Substitutions in a minibinder against a Flavobacteriaceae peptidase

The target was a peptidase from Flavobacteriaceae, possibly a single domain of it: MSLDGTTYANTLQIGTATANEATIVYVRFTPSVTGNATGTLIISNTDADAVVVSLSGNSPAVIHNYQTFNQQRLAMGGGYDQSNTQTFNLHNDLTAIETVKMYVKLTCPAGGCDEWDVYANVKVKDPATGELYELGRYITPYWNDNSQLERGFEYDVTDFKSLLTGATELRIRTECWNDKGYQVSVDFDYIEGTPDYPYYAVTPILSYDDWSSSGVPYGVAHNFDLDKTVSIPANAESTHLRTIISGWGHATPEDTGTGRGCAEWCYRTHSVKINGANTFDHYMGPMNCAANPVNNQSPGNWSADRAGWCPGMEVPTRLDVFGTSLAGNTFAFEYDFEDWTNDGENGNAYYATSIFVVVKSNTPINAPIVTN

The starting design was a 66-residue minibinder: MKKIWKLKSGKEIIVQAPPIDPKGIFLDEQEVTVRLLSADHKQLIKKKVKYKDYKKLVKELKEKHD

All structures here were computed, and every effect on binding is a prediction drawn from them, not a measurement.

The first candidate, E12L/P19I, left predicted binding about the same. On the binder's second strand, leucine could not keep the hydrogen bond that E12 had made to target S213. In the following loop, P19 had rested against target W116 and Y142, whereas isoleucine lay against target N301. The starting sequence remained the working design.

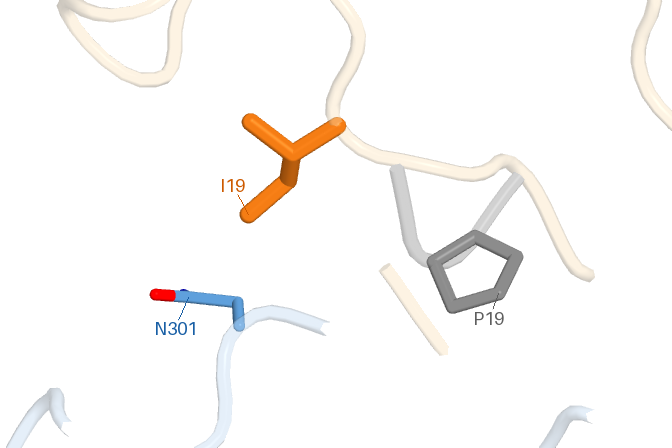
P19I near target N301, with the old binder laid onto the new pose, the old side chain in gray, the new one in orange and the target residue in blue. The close-ups each come from a single predicted structure, whose polar contacts are dashed; the description keeps to bonds found in a majority of the models.

E12R/P22V also made no appreciable difference to the prediction and was set aside. Arginine kept the hydrogen bond to target S213 and added one to S214, consistent with the ability of serine hydroxyls to pair with side chains of either charge. The loop residue P22 had grazed target N301, while valine found no steady contact.

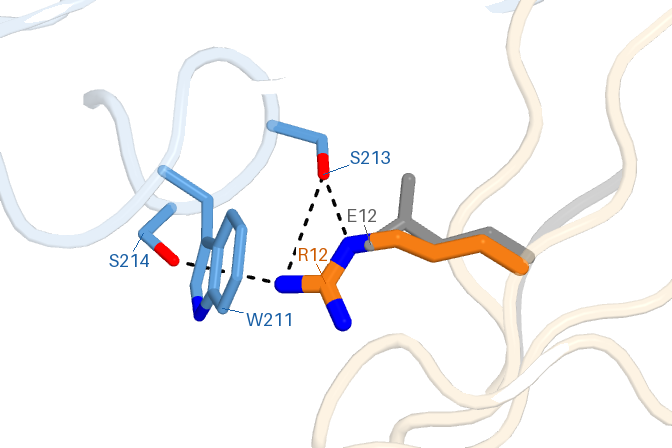
E12R beside target W211, S213 and S214.

The loop substitution P18I was predicted to be neutral. Isoleucine settled against target W116, which proline had only brushed, but the neighboring binder residue P19 lost its contacts with target W116 and Y142. One nonpolar contact may simply have been traded for others, and the working design stayed as it was.

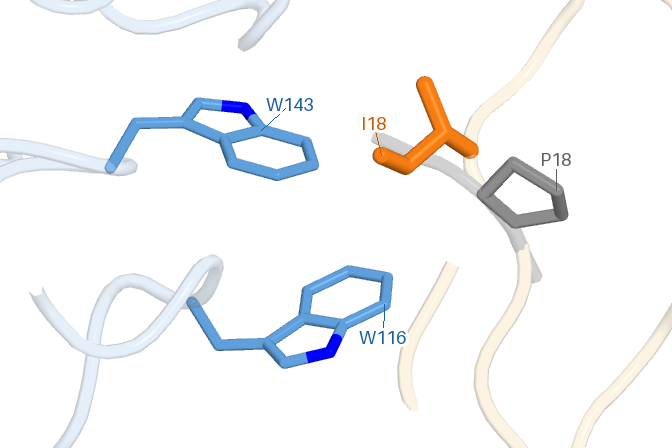
P18I beside target W116 and W143.

M1R/Q43N brought neither a predicted gain nor a loss. At the binder's N-terminus, methionine had lightly touched target W116 and H250. Arginine formed a salt bridge with target E175, lay against W116, D117, W177 and W248, and bonded through its backbone to H250 and E264. Binder loop position 43 meanwhile lost its contact with target M76. The binder had adopted a different pose, so the new contacts were not simple additions to the old interface. Neither substitution was kept.

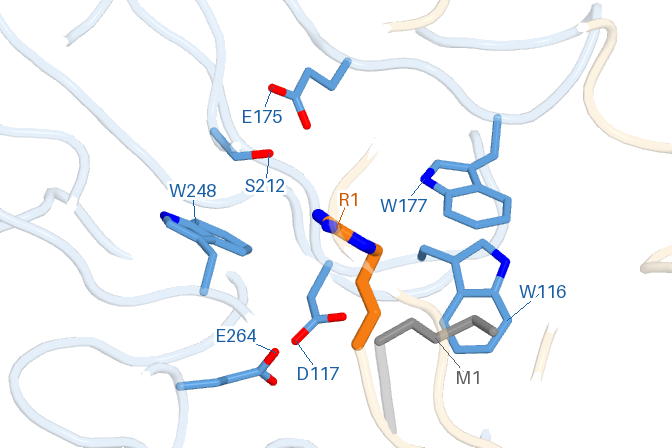
M1R among target residues including W116, E175, W177 and W248, with the old binder laid onto the new pose.

P22A produced a large predicted gain and became the working design. Alanine, like proline, only grazed target N301, so its own contacts did not explain the result. The changes appeared on the binder's first strand: K2 formed a backbone-to-backbone hydrogen bond with target H250, K3 bonded to the backbone of that same histidine, and I4 met target W248, although K2 left target W177. A small residue in place of the rigid proline may have let the strand seat better. Removing proline was not necessarily sufficient, since the branched valine had brought no gain when paired with E12R.

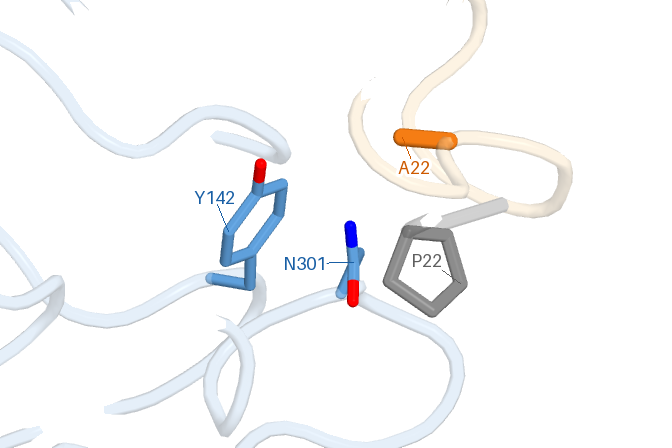
P22A near target Y142 and N301, with the old binder laid onto the new pose.

P18I, tried again on this new background, gave a large predicted loss and was discarded. Isoleucine once more lay against target W116, but binder K2 and K3 lost their bonds to the backbone of target H250, and binder I4 left target W248. These were the contacts that had arrived with P22A, which suggests why a formerly neutral substitution had become costly.

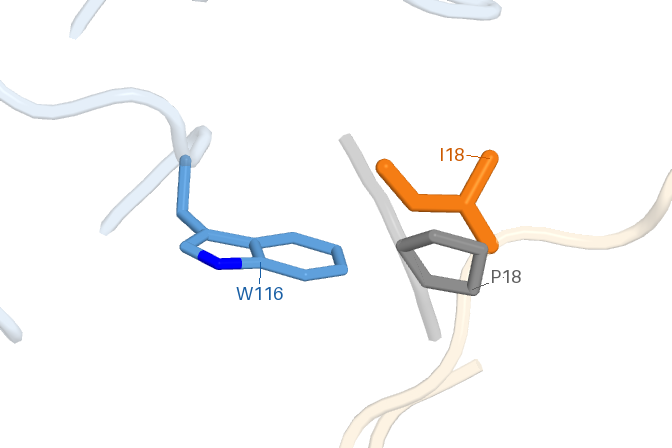
P18I beside target W116.

R35L, on the binder's third strand, was expected to hurt binding greatly. Arginine had both rested against target W177 and donated a hydrogen bond to its backbone. Leucine preserved only the packing, and binder L37 lost its own contact with that tryptophan. A nonpolar side chain seemed to meet only part of the site's needs, and R35 was retained.

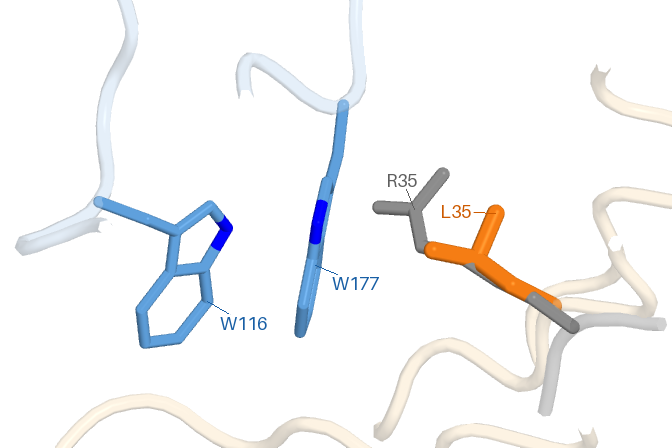
R35L beside target W116 and W177.

The paired loop substitutions P19A/A22N gave a predicted gain and were carried forward. A19 kept proline's contacts with target E115, W116, Y142 and W143, and added a hydrogen bond from its backbone to W143. Alanine frees the backbone from proline's ring, which may have allowed a closer fit to this aromatic patch. N22, like alanine before it, only brushed target N301. Neither substitution was tested alone, so the credit belonged to the pair.

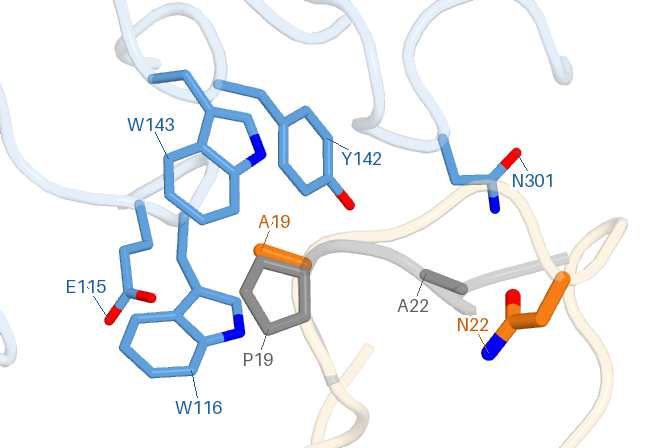
P19A/A22N with target E115, W116, Y142, W143 and N301.

With K2Y, on the first strand, the prediction was a loss. Lysine had formed a salt bridge with target E175, bonded to S212, rested against W248 and paired its backbone with that of H250. Tyrosine, which has no positive charge to offer E175, instead lay against target H250, R260 and W265 in a different pose, with its backbone bonded to Y142 and N301. The new arrangement apparently did not make up for the old one, and lysine stayed.

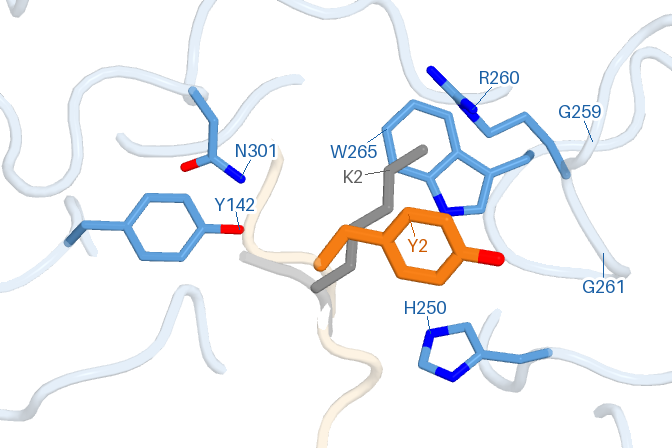
K2Y among target residues including Y142, H250, R260, W265 and N301, with the old binder laid onto the new pose.

H41N/Y51F led to a large predicted loss and was dropped. The binder's loop residue H41 had leaned on target W211, while Y51, in its helix, had lightly touched target N346. The candidate could not be placed on the target with confidence, so no new contacts could be read, and the loss could not be assigned to either substitution.

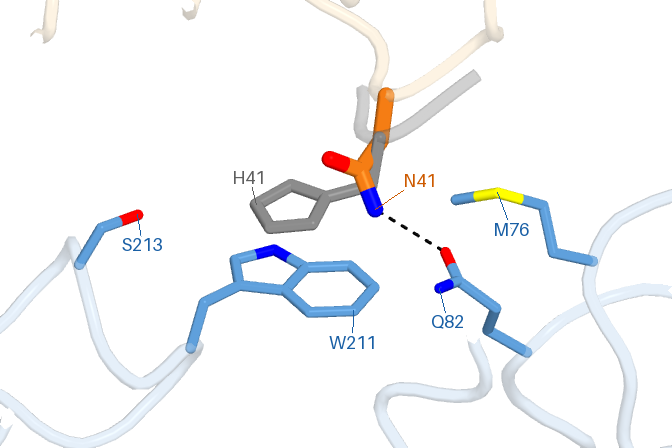
H41N with target M76, Q82, W211 and S213.

The loop substitution A17G was expected to hurt considerably. The backbone of A17 had made a hydrogen bond to target W116, which glycine merely skimmed. The binder's first strand also lost its bonds to the backbone of target H250. Because glycine has the same backbone bonding groups as alanine, added flexibility was a plausible cause. The working design kept A17.

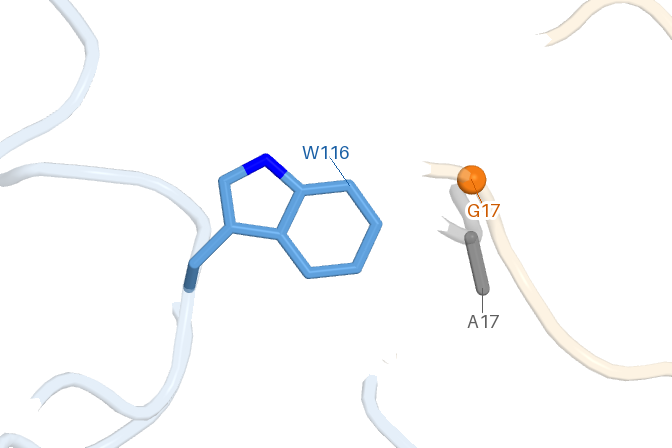
A17G beside target W116.

A large predicted loss followed from I20P, in the same loop. Isoleucine had nestled against target P299, whereas proline made no lasting contact. Binder K3 also lost its bond to target H250, and binder I4 its contact with target W248. Proline probably both shortened the residue's nonpolar reach and constrained the loop, and it was not adopted.

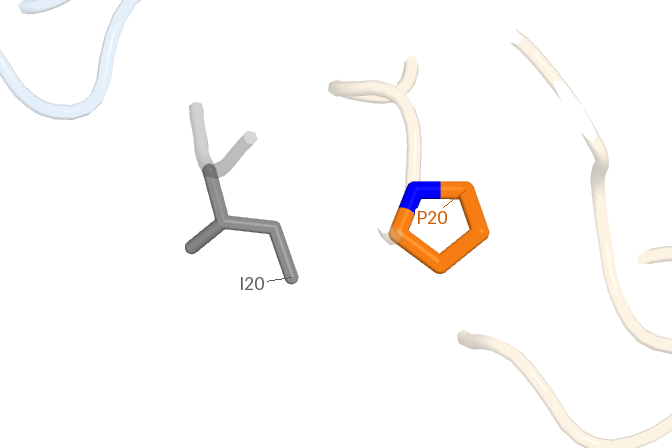
I20P with the old binder laid onto the new pose and no target residue close enough to be drawn.

Q16W, on the second strand, was expected to hurt binding severely and was rejected. Glutamine had fitted against target W116 and W177. With tryptophan there, no reliable pose emerged. The bulky indole may have been too large for the space beside the target's two tryptophans, although there were no dependable contacts to confirm this.

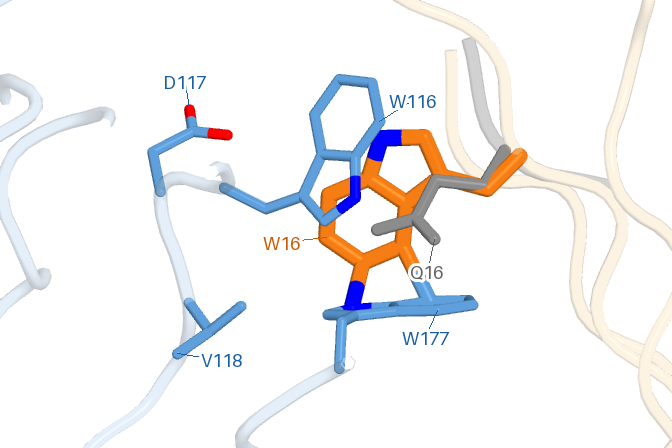
Q16W with target W116, D117, V118 and W177.

For K2L the outcome was a large predicted loss. Leucine still bonded to target H250 through its backbone, but the backbone-to-backbone pairing was gone, as were lysine's contacts with target E175, S212 and W248. Together with K2Y, this suggested that the position needs a long side chain with a positively charged tip. The working design was unchanged.

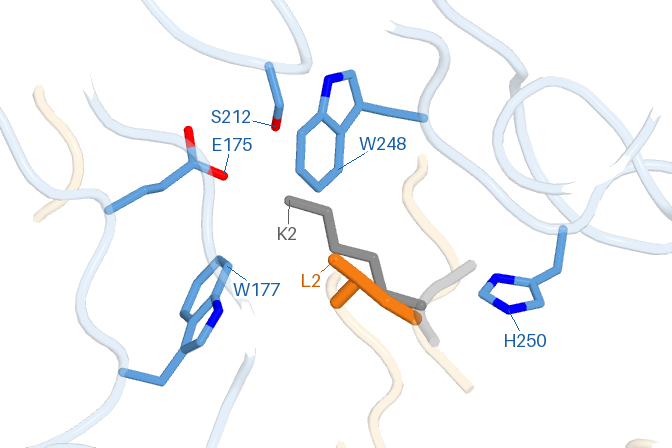
K2L with target E175, W177, S212, W248 and H250.

The loop candidate A19R/I20V showed a large predicted loss and was not kept. Arginine still touched target E115 and W143 but gave up W116, Y142 and the hydrogen bond to W143, and nearby binder A17 lost its bond to target W116. Valine preserved the contact with target P299. The pattern pointed to a poor fit for the long, charged arginine on the aromatic patch, though a contribution from valine could not be excluded.

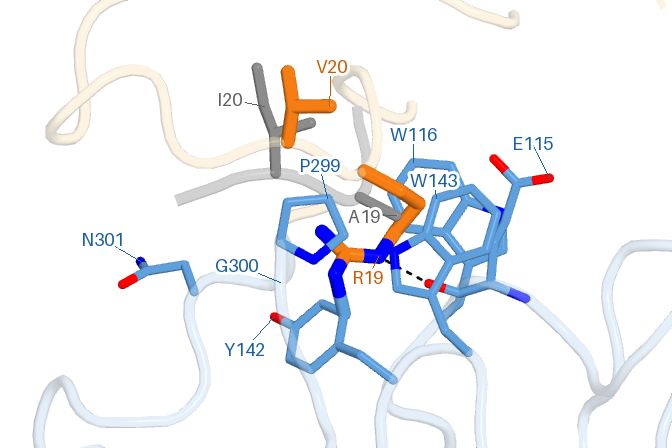
A19R/I20V among target residues including E115, W116, Y142, W143 and P299.

E12I was expected to hurt binding greatly, and glutamate was retained. Isoleucine could not hydrogen bond to target S213, and binder K2 lost its bonds to target S212 and the backbone of H250. The missing S213 bond was probably not the whole explanation, because E12L/P19I had lacked it at no predicted cost. Isoleucine's shape, the different background or the earlier partner substitution could account for the contrast.

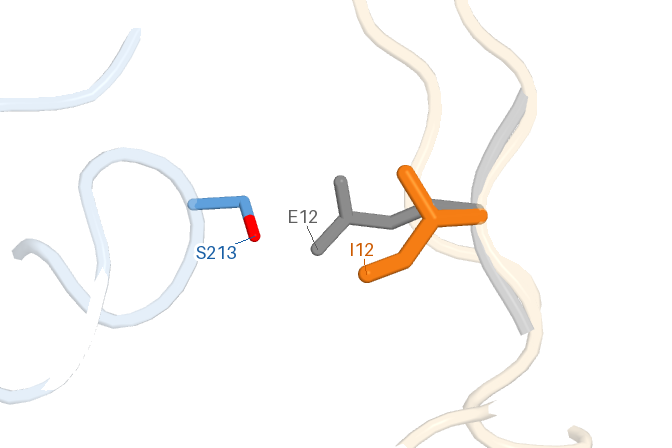
E12I beside target S213.

The best design overall carried P19A/P22N relative to the start, reached through P22A and then P19A/A22N. Its modeled interface was confident, and it represented a large predicted gain over the starting design. Its sequence was: MKKIWKLKSGKEIIVQAPAIDNKGIFLDEQEVTVRLLSADHKQLIKKKVKYKDYKKLVKELKEKHD

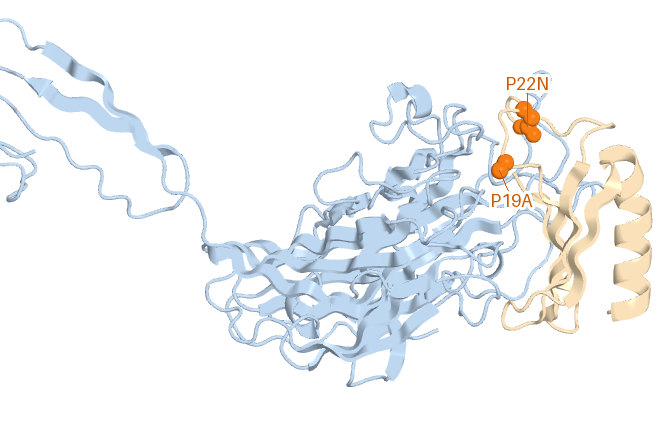
The whole final complex, with the target in pale blue, the binder in pale orange and the side chains changed by P19A/P22N as orange spheres.

Against this target, the predictions favor a binder whose first strand sits closely against target W248, H250 and N348. Position 2 is best served by lysine, which reaches target E175 and S212, while binder K3 bonds to the backbone of target H250 and the nonpolar I4 covers target W248, G249 and Y350. Bonds to the H250 backbone appeared with the large predicted gain and were disturbed in many of the losses, even when the substitution lay elsewhere.

In the binder's loop, the predictions favor alanine at 17 and 19 against the target's aromatic patch of W116, Y142 and W143, a branched nonpolar residue at 20 against target P299, and alanine or asparagine over proline at 22. They also favor keeping glutamate at 12 near target S213, a slender glutamine at 16 beside target W116 and W177, and arginine at 35 to provide both packing and a hydrogen bond at W177. They argue against tyrosine or leucine at 2, isoleucine at 12, tryptophan at 16, glycine at 17, proline at 20, leucine at 35 and, once the first strand is seated, isoleucine at 18. A19R/I20V and H41N/Y51F are disfavored as pairs.